Sequence edits in a minibinder against a Bacteroidales DUF551 domain-containing protein

The target is a DUF551 domain-containing protein from Bacteroidales.

Target sequence: MKKNIREAIKEHLYANAFATDPNNPGFVDRFFEHTKAAEWGADWRINSVWHDVKELPENNTWFLAQIGNDCFDTFTMRVESDRWKQWCKGMNIIRWSYIKDLLPNMED

Starting binder sequence: SVFAELRAVLREIKILAQYIESDKLFSQITNVLVKINKLIDKFNKADYKSDKDREKALKKLEKKLKKKIKELKKLIKKVKAQ

Predicted starting complex, target first:
Amino acid sequence: MKKNIREAIKEHLYANAFATDPNNPGFVDRFFEHTKAAEWGADWRINSVWHDVKELPENNTWFLAQIGNDCFDTFTMRVESDRWKQWCKGMNIIRWSYIKDLLPNMED
Amino acid sequence: SVFAELRAVLREIKILAQYIESDKLFSQITNVLVKINKLIDKFNKADYKSDKDREKALKKLEKKLKKKIKELKKLIKKVKAQ
């Protein structure tokens, strides 16, 4: 990632709205609240694509699985409740995400 | 090494996952995987007094893992024969 998210948010706020009136009495508070809202939105977008192992992936879709803390692998398989539980225990999967949800949005 | 052989067998199982049609074979394979995880976890959680004691325990783990790898290879052959 070329910039950290905090820096990107600050640049956006300064470029579009908040830098045009730094003498506004509420400038610091509004800037801080907008920064907090933007950080929340970014965190939500990153975290919302991950699914708990209790949730079953759709059959024959590609998903990325987190195996323990530092290992990742991709799978596609036929998934029924008993099979999914067995696979997660056997492969030590702690959470997963559909590959399609991890791809950049080109037109959004 | 035993761990290199285990990694190779696990990679093959990951590739075959979609093609395991038999629920019995699927359960047999995942049950062996769970047993492997328990063996490794027990080794990692143990408190060893010396490096020499840990090395002895590692050799015992490797013997147990060799048995599990043989079990997995037999199950993989059954998956390929489906």
């Amino acid at each position: 990632m070329k910039k950290n998210i905090r820096e990107a948010i600050k640049e956006h706020l300064y470029a579009n709205a908040f830098a045009t009136d730094p003498n506004n009495p509420g400038f610091v508070d509004r800037f801080f609240e907008h920064t907090k809202a933007a950080e929340w939105g970014a965190d939500w977008r990153i975290n919302s694509v991950w699914h708990d192992v209790k949730e079953l992936p759709e059959n024959n879709t590609w998903f990325l699985a987190q195996i323990g803390n530092d290992c990742f692998d991709t799978f596609t398989m036929r998934v029924e409740s008993d099979r999914w539980k067995q696979w997660c225990k056997g492969m030590n999967i702690i959470r997963w995400s559909y590959i399609k949800d991890l791809l950049p949005n080109m037109e959004d | 090494s035993v761990f290199a052989e285990l990694r190779a067998v696990l990679r093959e199982i990951k590739i075959l996952a979609q093609y395991i049609e038999s629920d019995k074979l699927f359960s047999q394979i995942t049950n062996v995987l769970v047993k492997i995880n328990k063996l490794i976890d027990k080794f990692n959680k143990a408190d060893y007094k010396s490096d020499k004691d840990r090395e002895k325990a590692l050799k015992k783990l490797e013997k147990k893992l060799k048995k599990k790898i043989k079990e997995l290879k037999k199950l993989i052959k059954k998956v390929k024969a489906q």

All structures and effects on binding described here are computed estimates, not measurements.

The first mutant, Ser27Asn, ranks about level with the starting binder, which remains the template, the best design so far on which each mutant is built. Binder Ser27, in helix 2, hydrogen bonds to target Gln86, whereas Asn only grazes it, suggesting that this bond contributes little.

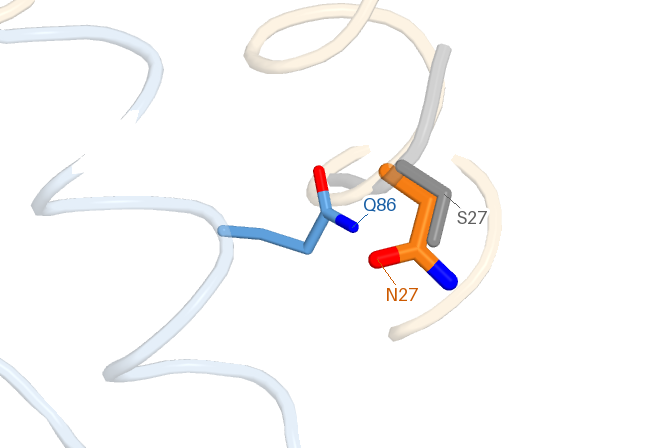
Ser27Asn beside target Gln86, with the old side chain in gray, the new one in orange and the target in blue. Here and below, any dashes link polar atoms that lie close in one sampled model; only those that persist from model to model count as bonds in the text.

Ile13Val/Glu21Pro/Thr30Ser is predicted to bind far more weakly. In the template, binder Ile13 in helix 1 and Thr30 in helix 2 both lie against target Trp87, and Thr30 also meets target Gln86. In the intervening loop, the Glu21 backbone hydrogen bonds to target Arg78 and Arg83. The mutant cannot be placed reliably on the target. Smaller side chains around the tryptophan or a loop constrained by proline could be responsible, but the edits cannot be separated.

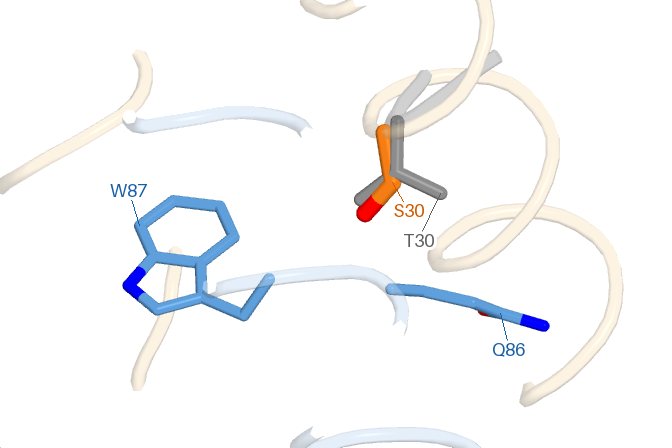
Thr30Ser with target Gln86 and Trp87.

With Ala17Val, predicted affinity increases, and the mutant becomes the template. Ala17 in binder helix 1 contacts target Trp87; Val keeps that contact and reaches target Met77, which binder Phe26 now also touches. Two extra methyl groups plausibly fill this hydrophobic patch better, although binder Lys14 loses contact with target Met91.

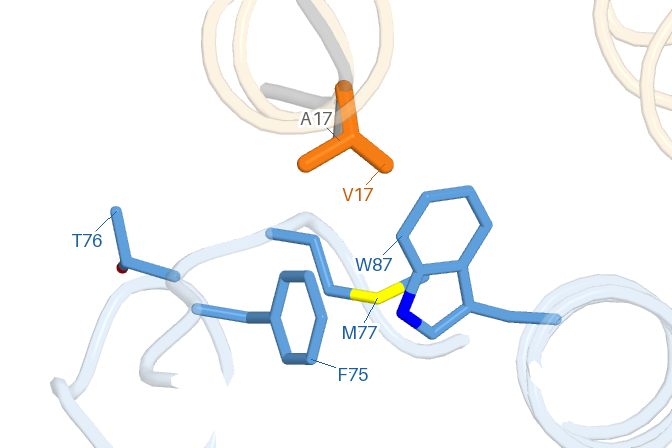
Ala17Val with target Phe75, Thr76, Met77 and Trp87.

Phe26Tyr leaves predicted affinity essentially unchanged and is not kept. In binder helix 2, Phe26 rests against target Met77, Arg83, Gln86 and Trp87. Tyr hydrogen bonds to the Arg83 backbone but gives up Met77 and Trp87, so the polar gain may simply offset the lost packing.

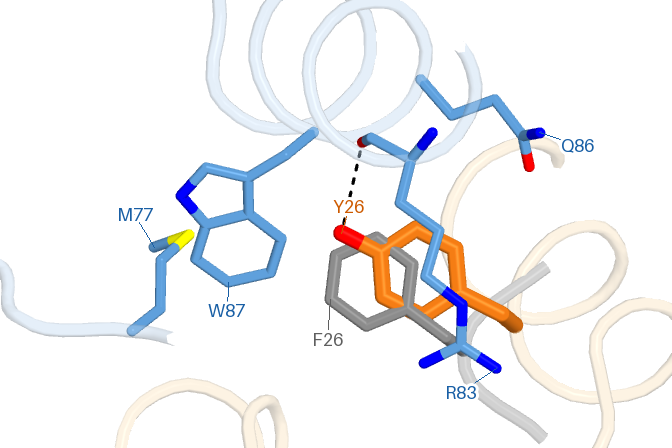
Phe26Tyr with target Met77, Arg83, Gln86 and Trp87.

Leu10Ile ranks higher and is carried forward. Leu10 in binder helix 1 has no consistent target contact, while Ile brushes target Met91, and binder Lys14 regains its contact with that methionine. The branched side chain may help seat this end of the interface, though such small contact changes are only a partial explanation.

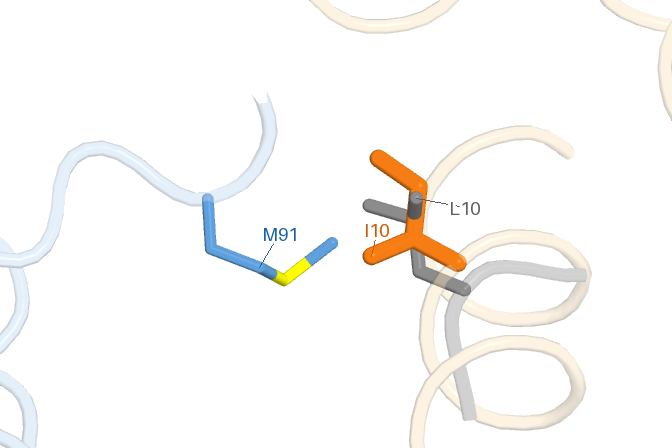
Leu10Ile with target Met91.

Lys73Arg makes no appreciable difference to the ranking, and the template stands. Neither side chain engages the target from this site in binder helix 3. A salt bridge appears elsewhere, between binder Asp23 and target Arg78, without evident benefit.

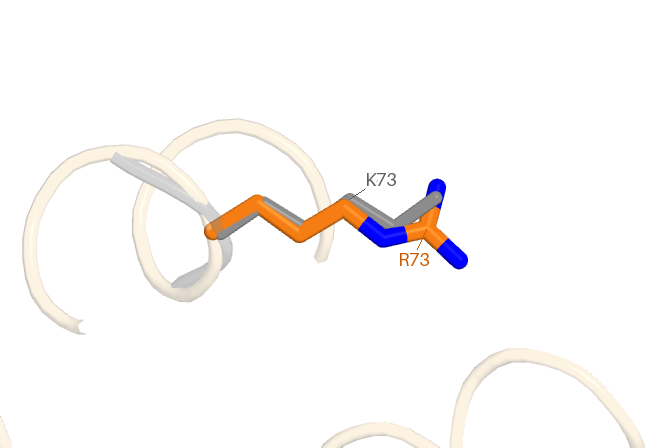
Lys73Arg, with no target residue near enough to be drawn.

Phe26Tyr, repeated on the template containing Ile10, now lowers predicted affinity. Tyr again trades packing on target Met77 and Trp87 for a bond to the target Arg83 backbone. Binder Lys14, Val17 and Gln18 also lose their respective contacts with target Met91, Met77 and Thr76, which may tip the balance against the exchange.

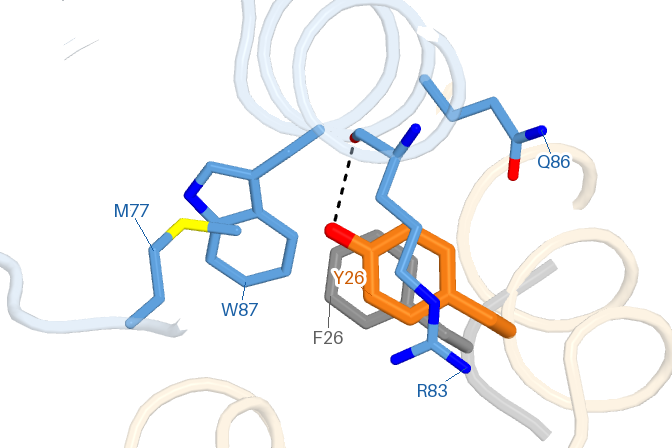
Phe26Tyr in the Ile10 background, with target Met77, Arg83, Gln86 and Trp87.

Gln18Asp/Phe26Tyr/Val34Ala is predicted to bind more tightly, and all three edits enter the template. Gln18 in binder helix 1 lies against target Thr76; Asp instead contacts target Met77 and Arg78, with hydrogen bonds involving both its own backbone and that of Arg78. Binder Tyr26 bonds to the target Arg83 backbone as before. In helix 2, Val34 touches target Lys89, whereas Ala forms a hydrogen bond with target Gly90, main chain to main chain. Binder Lys14 also gains a bond to the target Thr74 backbone. Because Tyr alone brings no improvement, the other edits or their combination probably matter, but neither is isolated here.

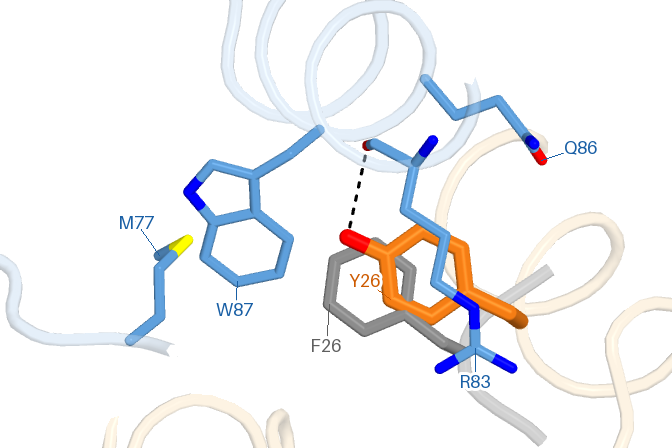
Phe26Tyr within the triple mutant, with target Met77, Arg83, Gln86 and Trp87.

The modelled interaction gets much weaker with Thr30Gly. Binder Thr30 sits against target Gln86 and Trp87, while Gly makes only glancing contact with target Gln86 and Gly90. Removing the side chain probably leaves a gap beside the tryptophan, and the flexibility of glycine may also destabilize helix 2.

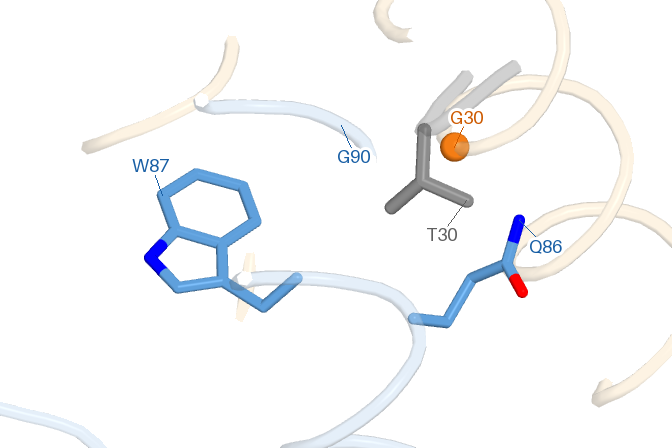
Thr30Gly with target Gln86, Trp87 and Gly90.

Asp18Pro ranks far lower than the template. The packing on target Met77 and Arg78 and the hydrogen bonds to Arg78 disappear, leaving a marginal contact with target Thr76. The bond between binder Ala34 and target Gly90 is lost too. Proline has neither a polar side chain nor a backbone amide hydrogen, so it plausibly both removes an anchor and distorts the end of helix 1.

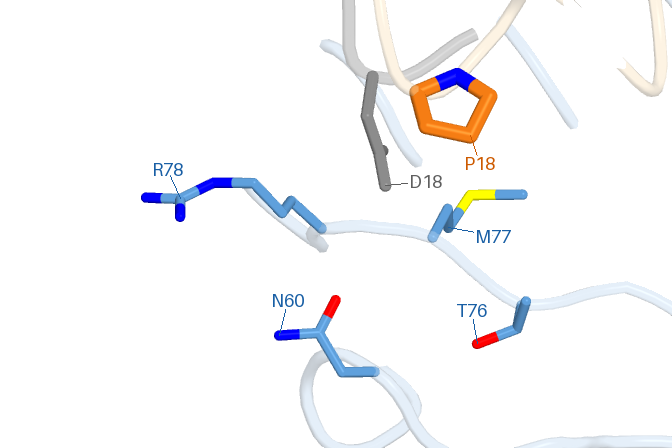
Asp18Pro with target Asn60, Thr76, Met77 and Arg78.

For Asp18Glu, predicted affinity is lower. Glu still contacts target Met77 and Arg78 and bonds to the Arg78 backbone, but the bond from the binder's own backbone is missing. Since the charge is conserved, length seems to matter: the shorter Asp may hold the two chains at a better spacing.

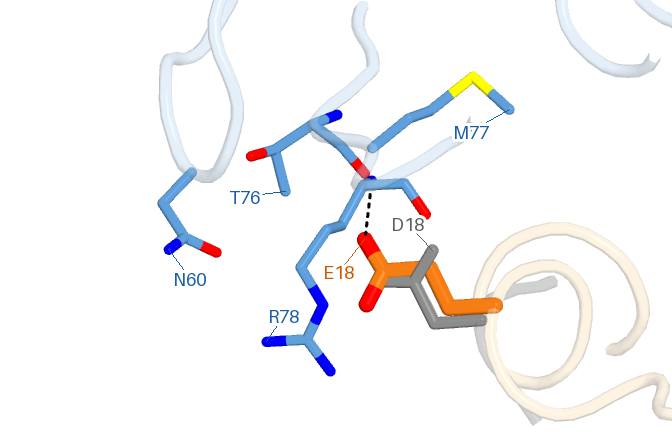
Asp18Glu with target Asn60, Thr76, Met77 and Arg78.

Ser50Gly ranks alongside the template and is not adopted. This binder loop position has no persistent target contact with either residue. Binder Val17 picks up target Met77, but that contact recurs in mutants with differing outcomes and seems not to be decisive by itself.

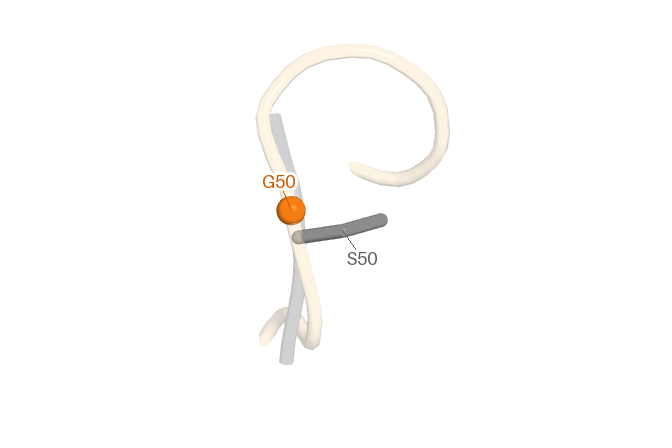
Ser50Gly, with no target residue within drawing range.

Leu33Tyr is predicted to bind more weakly. Both side chains, in binder helix 2, lie against target Gly90 and Met91, and the mutant even adds a hydrogen bond between binder Ser27 and target Gln86. The contacts do not account for the decline.

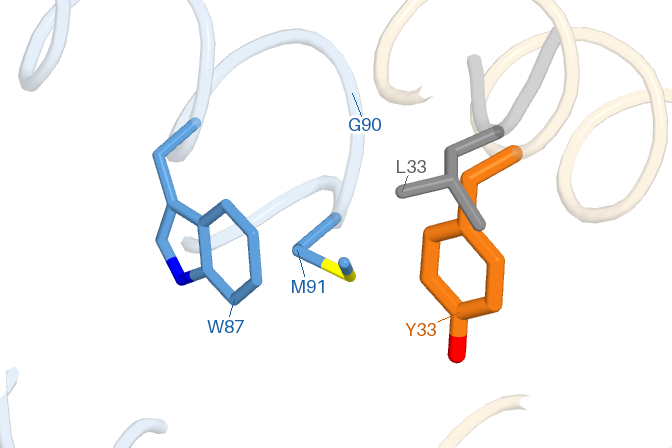
Leu33Tyr with target Trp87, Gly90 and Met91.

With Arg11Gln/Lys14Glu/Asp18Pro, predicted affinity decreases sharply. All three sites are in binder helix 1, and position 11 has no stable target contact before or after. Lys14 forms a salt bridge with target Asp73, bonds to the target Thr74 backbone and leans on target Phe75. Glu keeps Phe75 and adds target Trp87, but loses both polar links and puts a negative charge near Asp73. Pro18 again forfeits the bonds to target Arg78. As Asp18Pro alone produces a large drop, the cost of the likely charge repulsion cannot be judged.

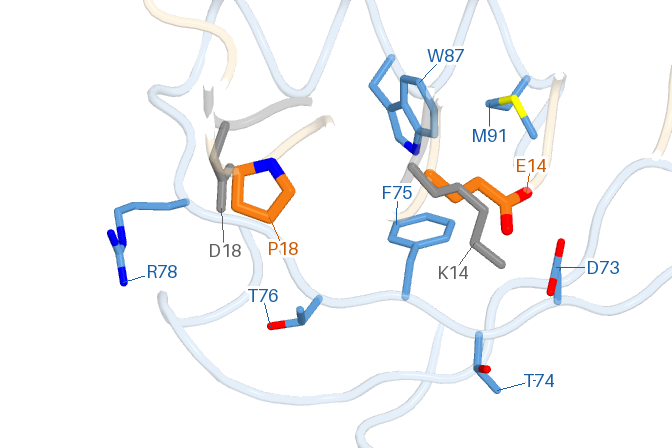
Lys14Glu and Asp18Pro with target residues including Asp73, Phe75, Thr76, Arg78 and Trp87.

Lys14Gln weakens the modelled interaction. Gln hydrogen bonds to target Asp73 and contacts target Phe75 and Trp87, but the salt bridge and the bond to target Thr74 are gone. Binder Leu33 also loses target Met91, and Ala34 its bond to target Gly90. A neutral amide appears to be an incomplete substitute for the positive charge.

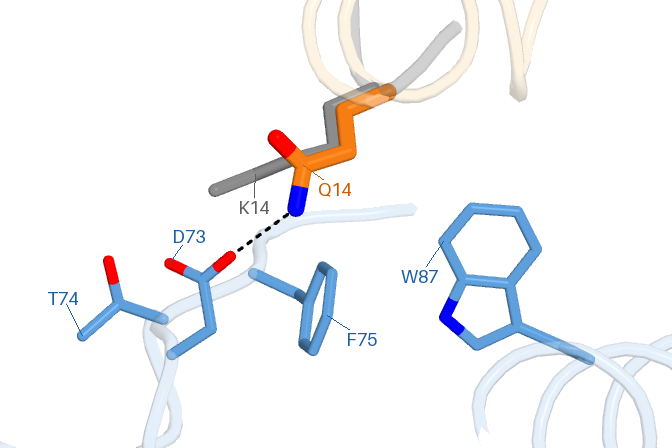
Lys14Gln with target Asp73, Thr74, Phe75 and Trp87.

Predicted affinity holds steady with Val17Ile, so Val stays. Both residues contact target Trp87, and binder Leu33 now reaches it as well. The site seems to accommodate the extra carbon without profiting from it.

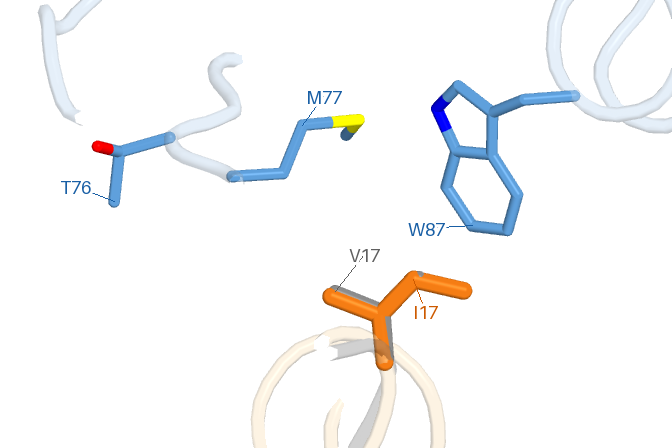
Val17Ile with target Thr76, Met77 and Trp87.

Glu21Ser/Ala34Glu/Asn44Thr ranks about the same as the template and is not retained. In the binder loop, Ser21 replaces a backbone bond to target Arg83 with a faint contact. In helix 2, Glu34 preserves the main-chain bond to target Gly90 and adds packing on target Lys89, while Thr44 skims target Asp70 where Asn had no regular partner. These changes may be individually small or may cancel.

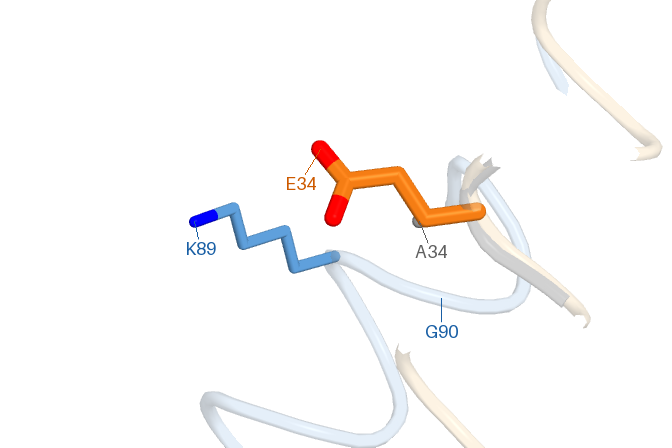
Ala34Glu with target Lys89 and Gly90.

Ala34Arg has little effect on predicted affinity, leaving the template unchanged. Like Glu, Arg lies against target Lys89 and keeps the bond to target Gly90. Tolerance of either charge suggests that the backbone matters more here than the side chain's charge.

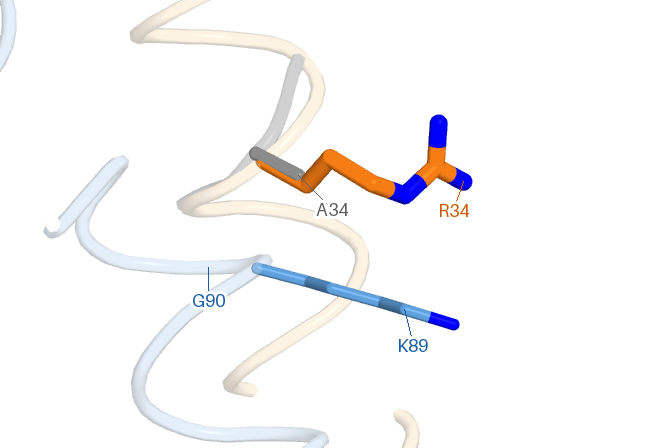
Ala34Arg with target Lys89 and Gly90.

Lys14Phe is predicted to bind much more weakly. The ring contacts target Phe75, Thr76, Met77 and Trp87 but cannot reproduce the polar links to target Asp73 and Thr74. The binder shifts on the target, losing the Leu33 contact with target Met91 and the Ala34 bond to target Gly90. Added hydrophobic contact apparently cannot replace interactions that help position the helices.

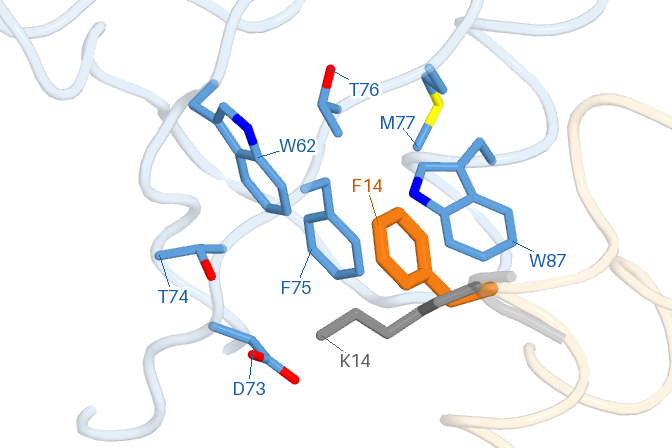
Lys14Phe with target residues including Asp73, Thr74, Phe75, Met77 and Trp87.

The best design overall is Leu10Ile/Ala17Val/Gln18Asp/Phe26Tyr/Val34Ala. It ranks far higher than the starting binder, and its interface is predicted with confidence.

Final binder sequence: SVFAELRAVIREIKILVDYIESDKLYSQITNVLAKINKLIDKFNKADYKSDKDREKALKKLEKKLKKKIKELKKLIKKVKAQ

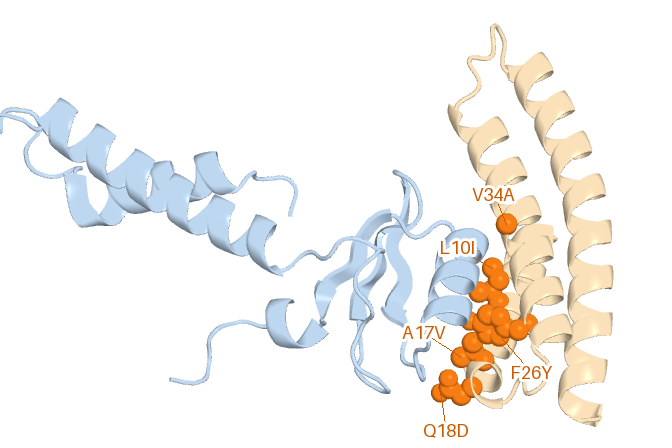
The final complex, with the target in pale blue, the binder in pale orange and side chains that differ from the start as orange spheres.

The predictions favor a binder that surrounds target Trp87 with compact branched side chains: Ile13, Val or Ile at 17, and Thr30. They also favor two polar anchors in helix 1, a positive Lys14 facing target Asp73 and the Thr74 backbone, and a short Asp18 bonded to target Arg78. Near target Met91, Ile is preferred to Leu at binder position 10, and Leu to Tyr at 33. Hydrogen bonds complete the modelled interface, from the binder backbone at 20 and 21 to target Arg83, which also pairs with binder Asp23, and from binder positions 34 and 37 to the target Gly90 backbone. Position 34 accepts Ala, Glu or Arg, while the aromatic at 26 is favored as Tyr only in company with Asp18 and Ala34. The predictions disfavor replacing Lys14 with a neutral residue, and probably an acidic one, as well as placing Pro or Glu at 18 or Gly at 30. The edits away from the interface, at 50 and 73, offer no predicted gain.